The binder covered one face of a small helical domain. Leucines and a methionine gave that face a greasy floor, a threonine- and proline-rich stretch ran along one side, and an exposed arginine supplied positive charge. VL did most of the work, chiefly through CDR-L1, while VH reached over from the other side with CDR-H2 and CDR-H3.

The target was a peptidoglycan binding-like domain-containing protein from Xanthomonadaceae: MEPSSKAKPVTEGRSADALKLLIMRVQAALYSKGYDPGAIDGTLSPQTQSALRMFQLAHGIRATGTMTTPTLDALGVRL
The binder was an antibody Fv, and its starting VH and VL were: VH: EVQLVESGGGLVQPGGSLKLSCAASGFSLSDYTIHWVRQASGKGLEWVGRIDPEKFGAATAYAASMRGRLTISRDDSKNTAFLQMNSLKSDDTAMYYCVIEDSNGLEQWGQGTLVTVSS VL: DIVMTQSPLSLSVTPGEPASISCRSSQSLLSYDGYNQLEWYLQKPGQSPQPLIYLASNRFSGVPDRFSGSGSGTDFTLKIIRVEAEDAGTYYCMQGLDVDLTFGQGTRLEIK

Backbone model:
Amino acid sequence: MEPSSKAKPVTEGRSADALKLLIMRVQAALYSKGYDPGAIDGTLSPQTQSALRMFQLAHGIRATGTMTTPTLDALGVRL
Amino acid sequence: EVQLVESGGGLVQPGGSLKLSCAASGFSLSDYTIHWVRQASGKGLEWVGRIDPEKFGAATAYAASMRGRLTISRDDSKNTAFLQMNSLKSDDTAMYYCVIEDSNGLEQWGQGTLVTVSS
Amino acid sequence: DIVMTQSPLSLSVTPGEPASISCRSSQSLLSYDGYNQLEWYLQKPGQSPQPLIYLASNRFSGVPDRFSGSGSGTDFTLKIIRVEAEDAGTYYCMQGLDVDLTFGQGTRLEIK
Repeated sequence: MEPSSKAKPVTEGRSADALKLLIMRVQAALYSKGYDPGAIDGTLSPQTQSALRMFQLAHGIRATGTMTTPTLDALGVRL
Repeated sequence: EVQLVESGGGLVQPGGSLKLSCAASGFSLSDYTIHWVRQASGKGLEWVGRIDPEKFGAATAYAASMRGRLTISRDDSKNTAFLQMNSLKSDDTAMYYCVIEDSNGLEQWGQGTLVTVSS
Repeated sequence: DIVMTQSPLSLSVTPGEPASISCRSSQSLLSYDGYNQLEWYLQKPGQSPQPLIYLASNRFSGVPDRFSGSGSGTDFTLKIIRVEAEDAGTYYCMQGLDVDLTFGQGTRLEIK
């Protein structure tokens, strides 16, 4: 499975620092649930995207490998 | 060489049941989420439901309008997915497609099988 | 459910001319990491649907570069730079953000 890294992400007015911290919180939550996103470094690496997909498949969420609202809700990650 | 072939469609009376099959050839279904999408004659596409790979627990999801009347299943040893439909109504008349989802989206569609619900 | 609304519902285009199709969602399709969960599919007459665009702007493999997708949030556009006869059919947008997938009502493209 190839990660969805070809798409150009769109910034919704978040600073780069705020996004980085959110990604780190997602990575930490994935670890706490038994998934391996790789480094908790705020980078959407292929390993982090793969961990998101595996989490999504296990939770009946569309397995996009991206940080969708249903995914953050299931991870318990609040904005 | 890569194909998805739906079968099991046909004419059925209201209140009846029907089980559709989706057989894959040229590749293994086991790694993919499988969706069912339907289309009434002259109308748009309507998502019906999906089933995830067995190794992730084969979780299912169904459109709210169809919940309680459908069961989606898979038998990866036969490289086949199924859609069991019960309590069929005339507005369930449609072409039913099975569809493979990969990391990008709904990549591979079958040719469809026609279900007609009529007295 | 997220409602997807397409416009126009039908258009007729001279070969070689551009075409533009709009799709609007009842809520933002943007994931928190910046990806729009919007896809485009084409159903040619008498055929099954085929994929065109994923994540709002990425072409599926084998899709000609005359097709491009754009937009973000709730407003999306599919453009065909120079329409060819083989482009005739019905175009559907689809949201992939929610557990339930929903399609737009379709836009029929005819070639004059």

Residues are numbered sequentially along each chain. Every structure and outcome below was computed, not measured, so experiments might show different binding. The incumbent is the best design so far; each variant was built on it and compared with it.

At the start, VL Y32 sat among target M67, T68, T69, L72 and L79. VL E39 and VH E101 both formed salt bridges with target R62, and VH R50 hydrogen-bonded to the backbone of target G60.

## Variant 1: VH S103L, VH L106Y, VL D33G

In CDR-H3, S103 packed against target R53 and L106 hardly met R62. In CDR-L1, D33 packed on target L44, T66 and M67, and its side chain hydrogen-bonded to the M67 backbone.

Under these three mutations, the predicted affinity of this binder moved sharply downward. The incumbent stayed.

The model could not settle on a reliable bound arrangement, so no new contacts could be read. Glycine has no side chain to replace the aspartate's hydrogen bond, which may have contributed, but the three mutations were not separated.

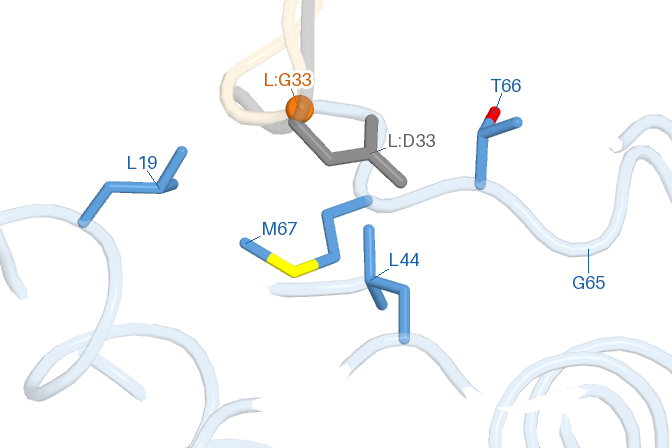
VL D33G laid onto the earlier design's pose, near target L19, L44, G65, T66 and M67, with the old side chain gray, the new one orange and the target's residues blue. The close-ups each come from a single predicted structure, whose polar contacts are dashed; only those that persist from model to model count as bonds in the text.

## Variant 2: VH D52S, VL S31T, VL Y32F

VH D52, in CDR-H2, packed on target L57. In CDR-L1, S31 touched T68, while Y32 packed on M67, T68, T69, L72 and L79, hydrogen-bonded to T69 and paired backbone to backbone with M67.

LOG variant=VH D52S + VL S31T + VL Y32F outcome: binder likely much tighter than the running best. It became the incumbent.

S52 kept L57 and added a hydrogen bond to its backbone. T31 moved to M67. F32 lost its hydrogen bonds and packed on R14, A18, L19, L22 and L79. Phenylalanine's nonpolar ring plausibly suited those leucines, though the gain belonged to the trio and could not be assigned.

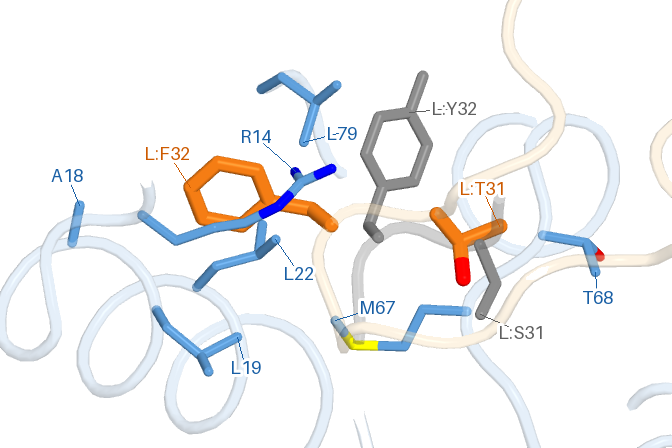
VL Y32F and VL S31T beside target R14, A18, L19, L22, M67, T68 and L79.

## Variant 3: VL D98E

D98, in CDR-L3, made only marginal contact with target P70.

With VL D98E in place, binding to the target was predicted to be about the same as for the running best. The incumbent stayed.

E98 met P70 just as lightly. The mutation kept the negative charge and added only a little length, probably too small a change to matter at so peripheral a spot.

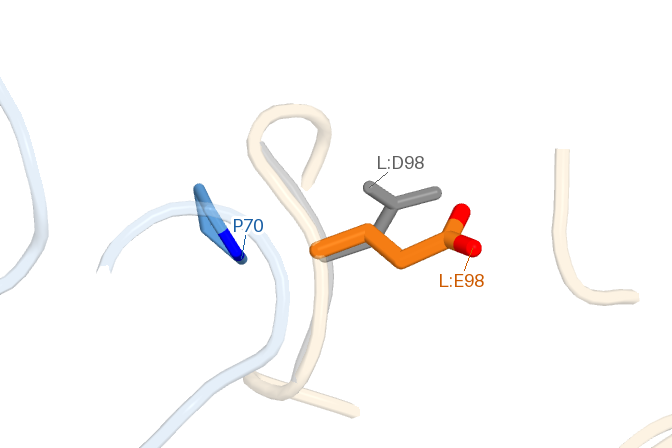
VL D98E beside target P70.

## Variant 4: VH D102R, VL Q37S

VH D102, in CDR-H3, had no lasting contact with the target. VL Q37, in CDR-L1, packed on target T68 and hydrogen-bonded to T66.

Under VH D102R with VL Q37S, the affinity of this binder was predicted to move upward. The variant became the incumbent.

Neither new side chain held a steady contact, and the hydrogen bond to T66 was gone. Nearby, VL T31 now packed on T66, and VL F32 packed on M67 and regained its backbone pairing there. The contacts at the two mutated positions did not explain the gain, and the pair was not separated.

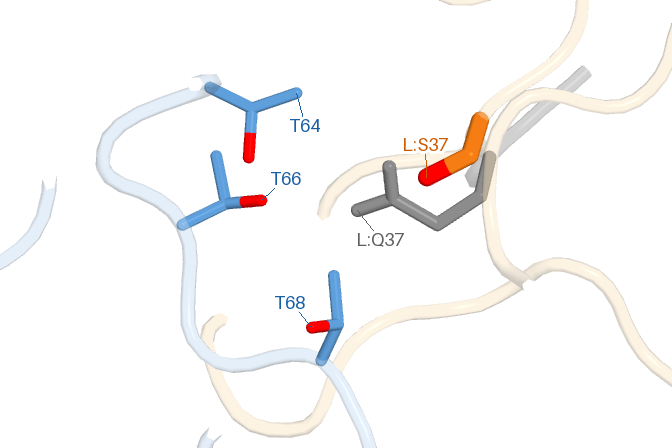
VL Q37S beside target T64, T66 and T68.

## Variant 5: VH F56T

F56, in CDR-H2, packed on target M54 and L57.

LOG variant=VH F56T outcome: binder likely on par with the running best. The incumbent stayed.

T56 kept L57 but lost M54. The smaller side chain covered less of the greasy surface, yet the prediction registered no clear cost, suggesting that the ring was not essential here.

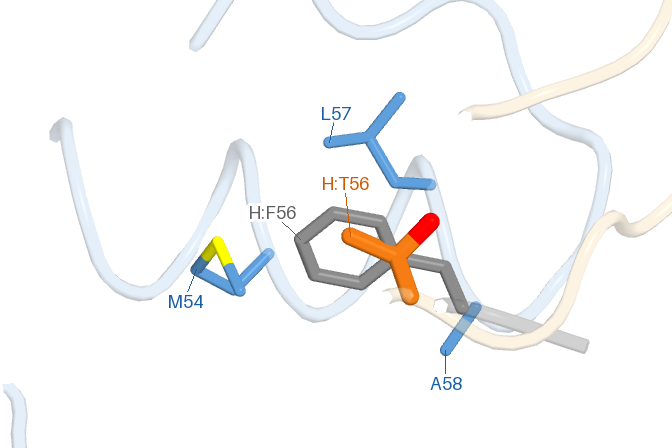
VH F56T beside target M54, L57 and A58.

## Variant 6: VL G34K, VL Y35S, VL G96S

In CDR-L1, G34 paired backbone to backbone with target V10, and Y35 packed on P9 and T66. In CDR-L3, G96 lay at the margin of R62.

With these three mutations in place, binding to the target was predicted to be about the same as for the running best. The incumbent stayed.

K34 lost the V10 pairing, S35 kept only T66, and S96 remained marginal. The whole pose shifted; VH E101 gained a hydrogen bond to the A63 backbone, and VL T31 gained packing on M67 and T68. These new contacts may have offset the losses.

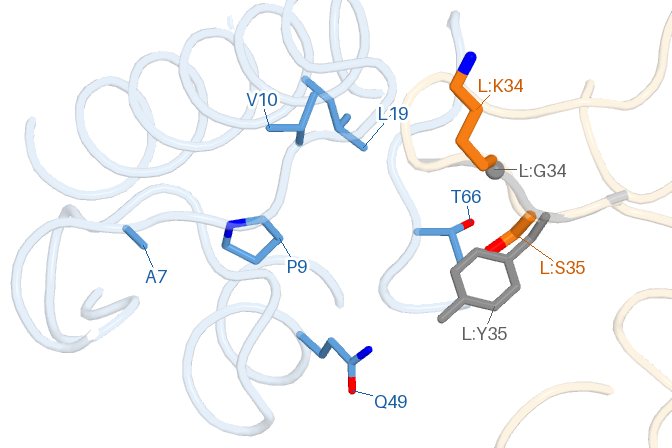
VL Y35S and VL G34K beside target A7, P9, V10, L19, Q49 and T66.

## Variant 7: VL G34N, VL Y35I

The same two CDR-L1 residues of the incumbent were changed again: G34, with its backbone pairing to target V10, and Y35, packed on P9 and T66.

Under VL G34N with VL Y35I, the affinity of this binder was predicted not to move. The incumbent stayed.

N34 only skimmed V10, and I35 held T66 but not P9. As with the lysine and serine versions, contact at this edge shrank without a visible penalty, so the edge probably contributed little.

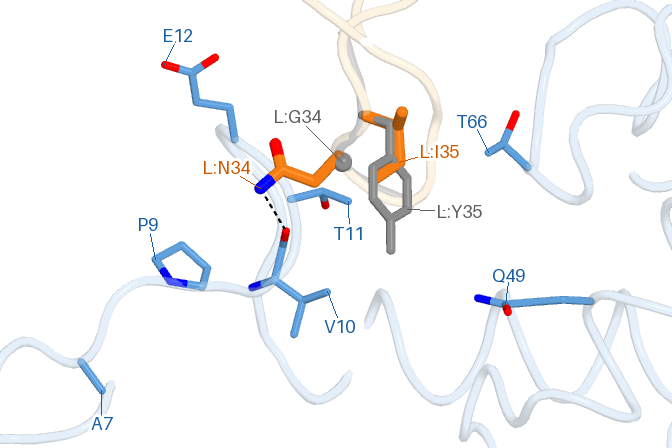
VL Y35I and VL G34N beside target A7, P9, V10, T11, E12, Q49 and T66.

## Variant 8: VL L97Y

L97, in CDR-L3, packed on target T68 alone.

LOG variant=VL L97Y outcome: binder likely tighter than the running best. It became the incumbent.

Y97 packed on T68, T69 and P70, and hydrogen-bonded to both T69 and its backbone. Tyrosine offers a broad ring and a polar hydroxyl, a combination that probably suited this mixed threonine and proline surface better than leucine. As a single mutation, it could be credited with the predicted gain.

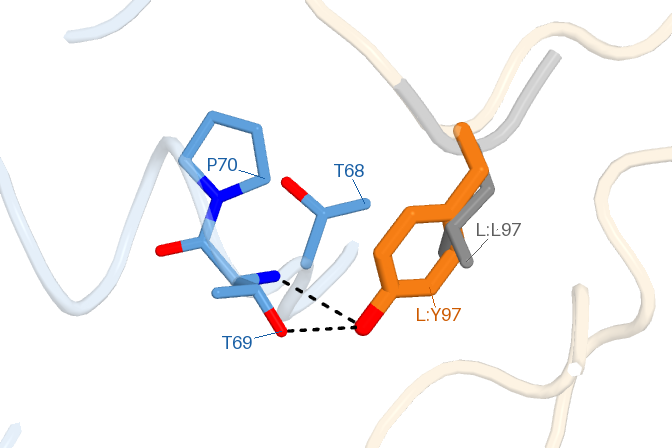
VL L97Y beside target T68, T69 and P70.

## Variant 9: VL E39D

E39, in CDR-L1, formed a salt bridge with target R62.

With VL E39D in place, binding to the target was predicted to be weaker than for the running best. The incumbent stayed.

D39 preserved the salt bridge, but VH E101 lost its own to R62 and bonded to the A63 backbone instead. Aspartate carries the same charge on a shorter side chain, so length may have mattered as well as charge.

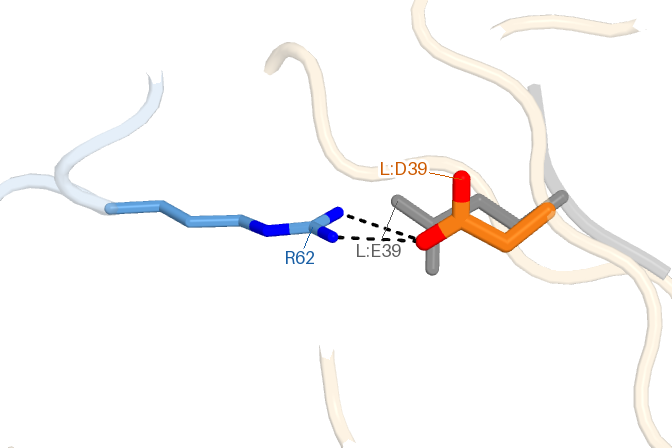
VL E39D beside target R62.

## Variant 10: VH G105T

G105, in CDR-H3, came only just within reach of target R62.

Under VH G105T, the affinity of this binder was predicted not to move. The incumbent stayed.

T105 touched R62 no more firmly. Its small added bulk seemed to be tolerated without being used.

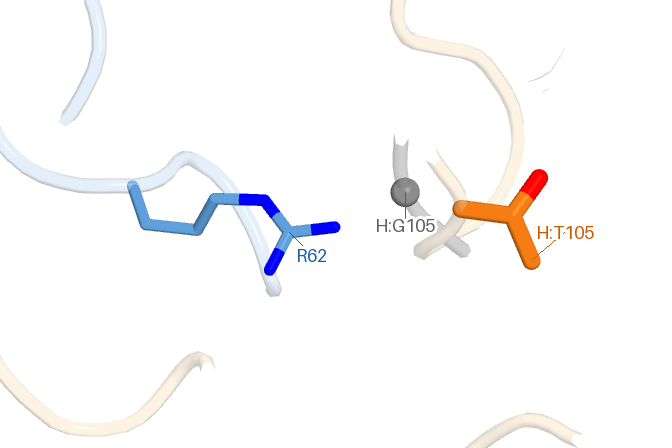
VH G105T beside target R62.

## Variant 11: VH S103Y

S103, in CDR-H3, had by now only slight contact with target R53.

LOG variant=VH S103Y outcome: binder likely on par with the running best. The incumbent stayed.

Y103 packed on K6 and R53, and VL L30, G34 and Y35 picked up contacts with E12, V10 and K6 respectively. The extra contacts brought no predicted benefit, and the model gave no clear reason why.

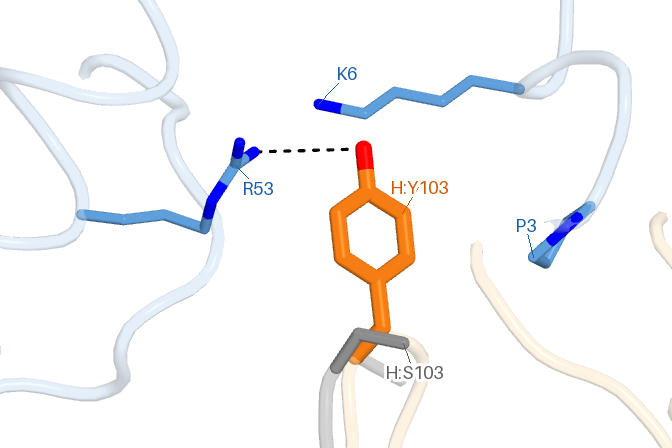
VH S103Y beside target P3, K6 and R53.

## Variant 12: VH F56G, VH A59L, VL Y97F

In CDR-H2, F56 packed on target M54 and L57, while A59 grazed L57 through G60. VL Y97 packed on T68, T69 and P70, with hydrogen bonds to T69 and its backbone.

With these three mutations in place, binding to the target was predicted to be far weaker than for the running best. The incumbent stayed.

G56 kept only traces of contact, L59 packed on H59 and G60, and F97 held T68 and T69 without hydrogen bonds. VH S52 also lost L57. Phenylalanine lacks tyrosine's hydroxyl, a plausible part of the loss, but the mutations were not separated.

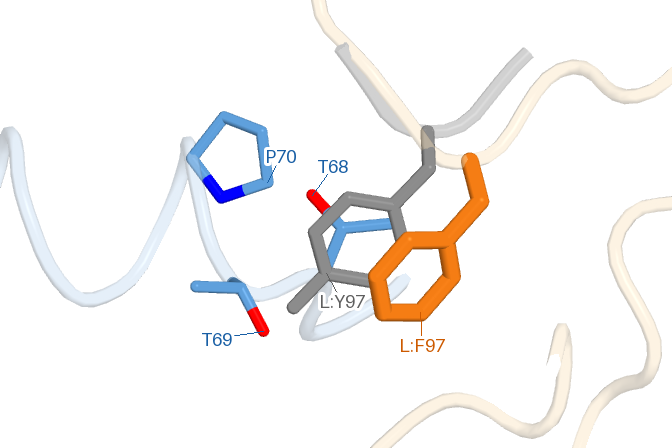
VL Y97F beside target T68, T69 and P70.

## Variant 13: VL F32Y

F32, in CDR-L1, packed on target L22, M67, T68, T69, L72 and L79 and paired backbone to backbone with M67.

Under VL F32Y, the affinity of this binder was predicted not to move. The incumbent stayed.

Y32 kept every one of those contacts and added a hydrogen bond to T69. Either aromatic ring apparently filled the site, with the extra hydroxyl making no clear difference.

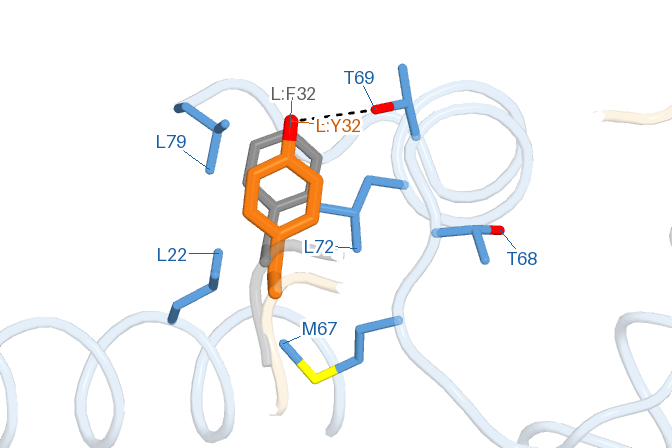
VL F32Y beside target L22, M67, T68, T69, L72 and L79.

## Variant 14: VL T31F, VL G96Y, VL Y97N

T31 packed on target T66, G96 skirted R62, and Y97 held T68, T69 and P70 with its two hydrogen bonds at T69.

LOG variant=VL T31F + VL G96Y + VL Y97N outcome: binder likely much looser than the running best. The incumbent stayed.

F31 packed on L22, M67, T68 and L72; Y96 packed on R62, T64 and T68. N97 kept both hydrogen bonds but lost the packing, and neighboring F32 lost M67. Bulky F31 may have disturbed F32, though the cause could not be isolated.

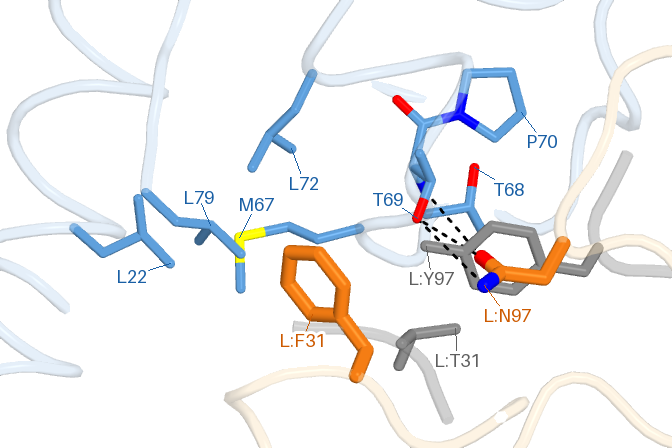
VL T31F and VL Y97N beside target L22, M67, T68, T69, P70, L72 and L79.

## Variant 15: VH G105A, VL Y97M

VH G105 remained at the fringe of target R62. VL Y97 packed on T68, T69 and P70 and hydrogen-bonded to T69 and its backbone.

With both mutations in place, binding to the target was predicted to be weaker than for the running best. The incumbent stayed.

A105 was as marginal as glycine. M97 held only T68, and methionine cannot replace tyrosine's hydroxyl. That loss was the likelier cause, although the pair was tested together.

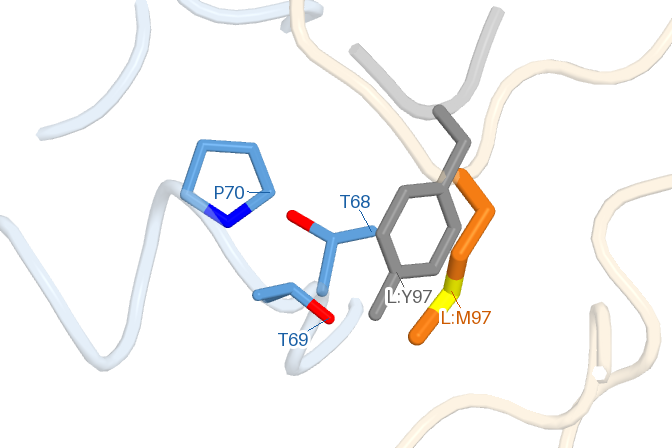
VL Y97M beside target T68, T69 and P70.

## Variant 16: VL T31S, VL Y97L

T31 packed on target T66, and Y97 on T68, T69 and P70, with its hydrogen bonds at T69.

Under VL T31S with VL Y97L, the affinity of this binder was predicted to move downward. The incumbent stayed.

S31 and L97 each packed on T68 alone. Leucine brought neither an aromatic ring nor a polar group to T69, which probably hurt, with an unknown share owed to T31S.

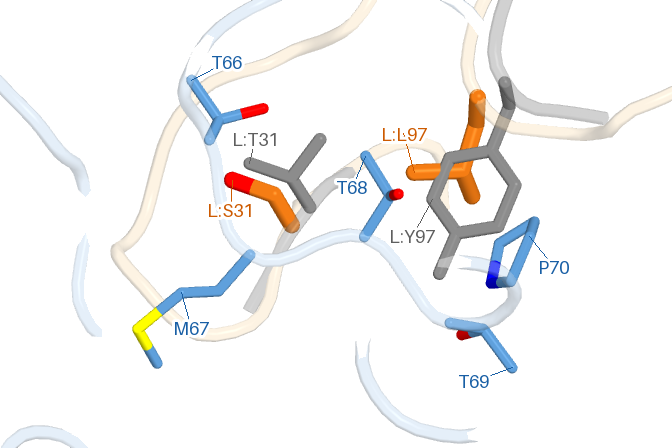
VL Y97L and VL T31S beside target T66, M67, T68, T69 and P70.

## Where the incumbent ended

The overall best was the design set by VL L97Y. It carried VH D52S and D102R with VL S31T, Y32F, Q37S and L97Y, and was predicted to bind far more tightly than the start.

Final VH and VL: VH: EVQLVESGGGLVQPGGSLKLSCAASGFSLSDYTIHWVRQASGKGLEWVGRISPEKFGAATAYAASMRGRLTISRDDSKNTAFLQMNSLKSDDTAMYYCVIERSNGLEQWGQGTLVTVSS VL: DIVMTQSPLSLSVTPGEPASISCRSSQSLLTFDGYNSLEWYLQKPGQSPQPLIYLASNRFSGVPDRFSGSGSGTDFTLKIIRVEAEDAGTYYCMQGYDVDLTFGQGTRLEIK

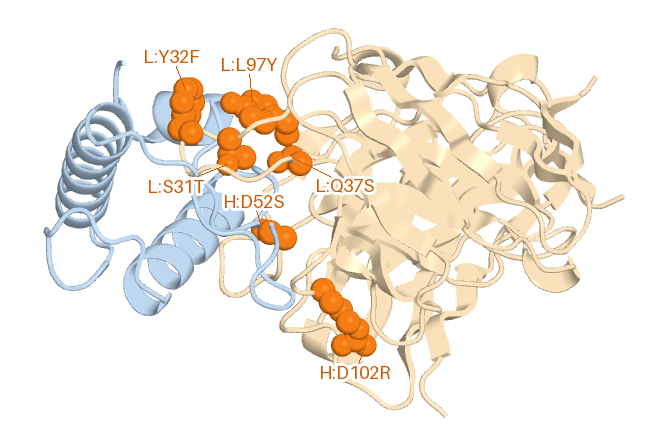
The whole final complex, target pale blue and binder pale orange, with the side chains that differ from the start as orange spheres.

## What this target wanted

The predictions favored a large aromatic at VL 32, against target M67, L72 and L79; phenylalanine and tyrosine served about equally in the later design. They favored tyrosine at VL 97, where packing and hydrogen bonding met at T68 through P70. Leucine was weaker there in the direct comparison, and variants carrying phenylalanine, asparagine or methionine also fell, though always alongside other mutations.

Near target R62, acidic side chains fitted the charge, and at VL 39 glutamate was favored over the shorter aspartate. VL D33 was best kept for its bond to the M67 backbone, a cautious lesson because its only replacement came in a failed trio. Small polar residues at VH 52 and VL 31 belonged to the best design, but their separate worth was not shown.

VH 56 tolerated threonine; glycine appeared only in a much weaker trio. VL 34 and 35, VL 98, and VH 103 and 105 had room for change, but the substitutions tried there alone or with one another earned no predicted gain. The main things to avoid were giving up the tyrosine at VL 97 and assuming that more contacts meant tighter binding.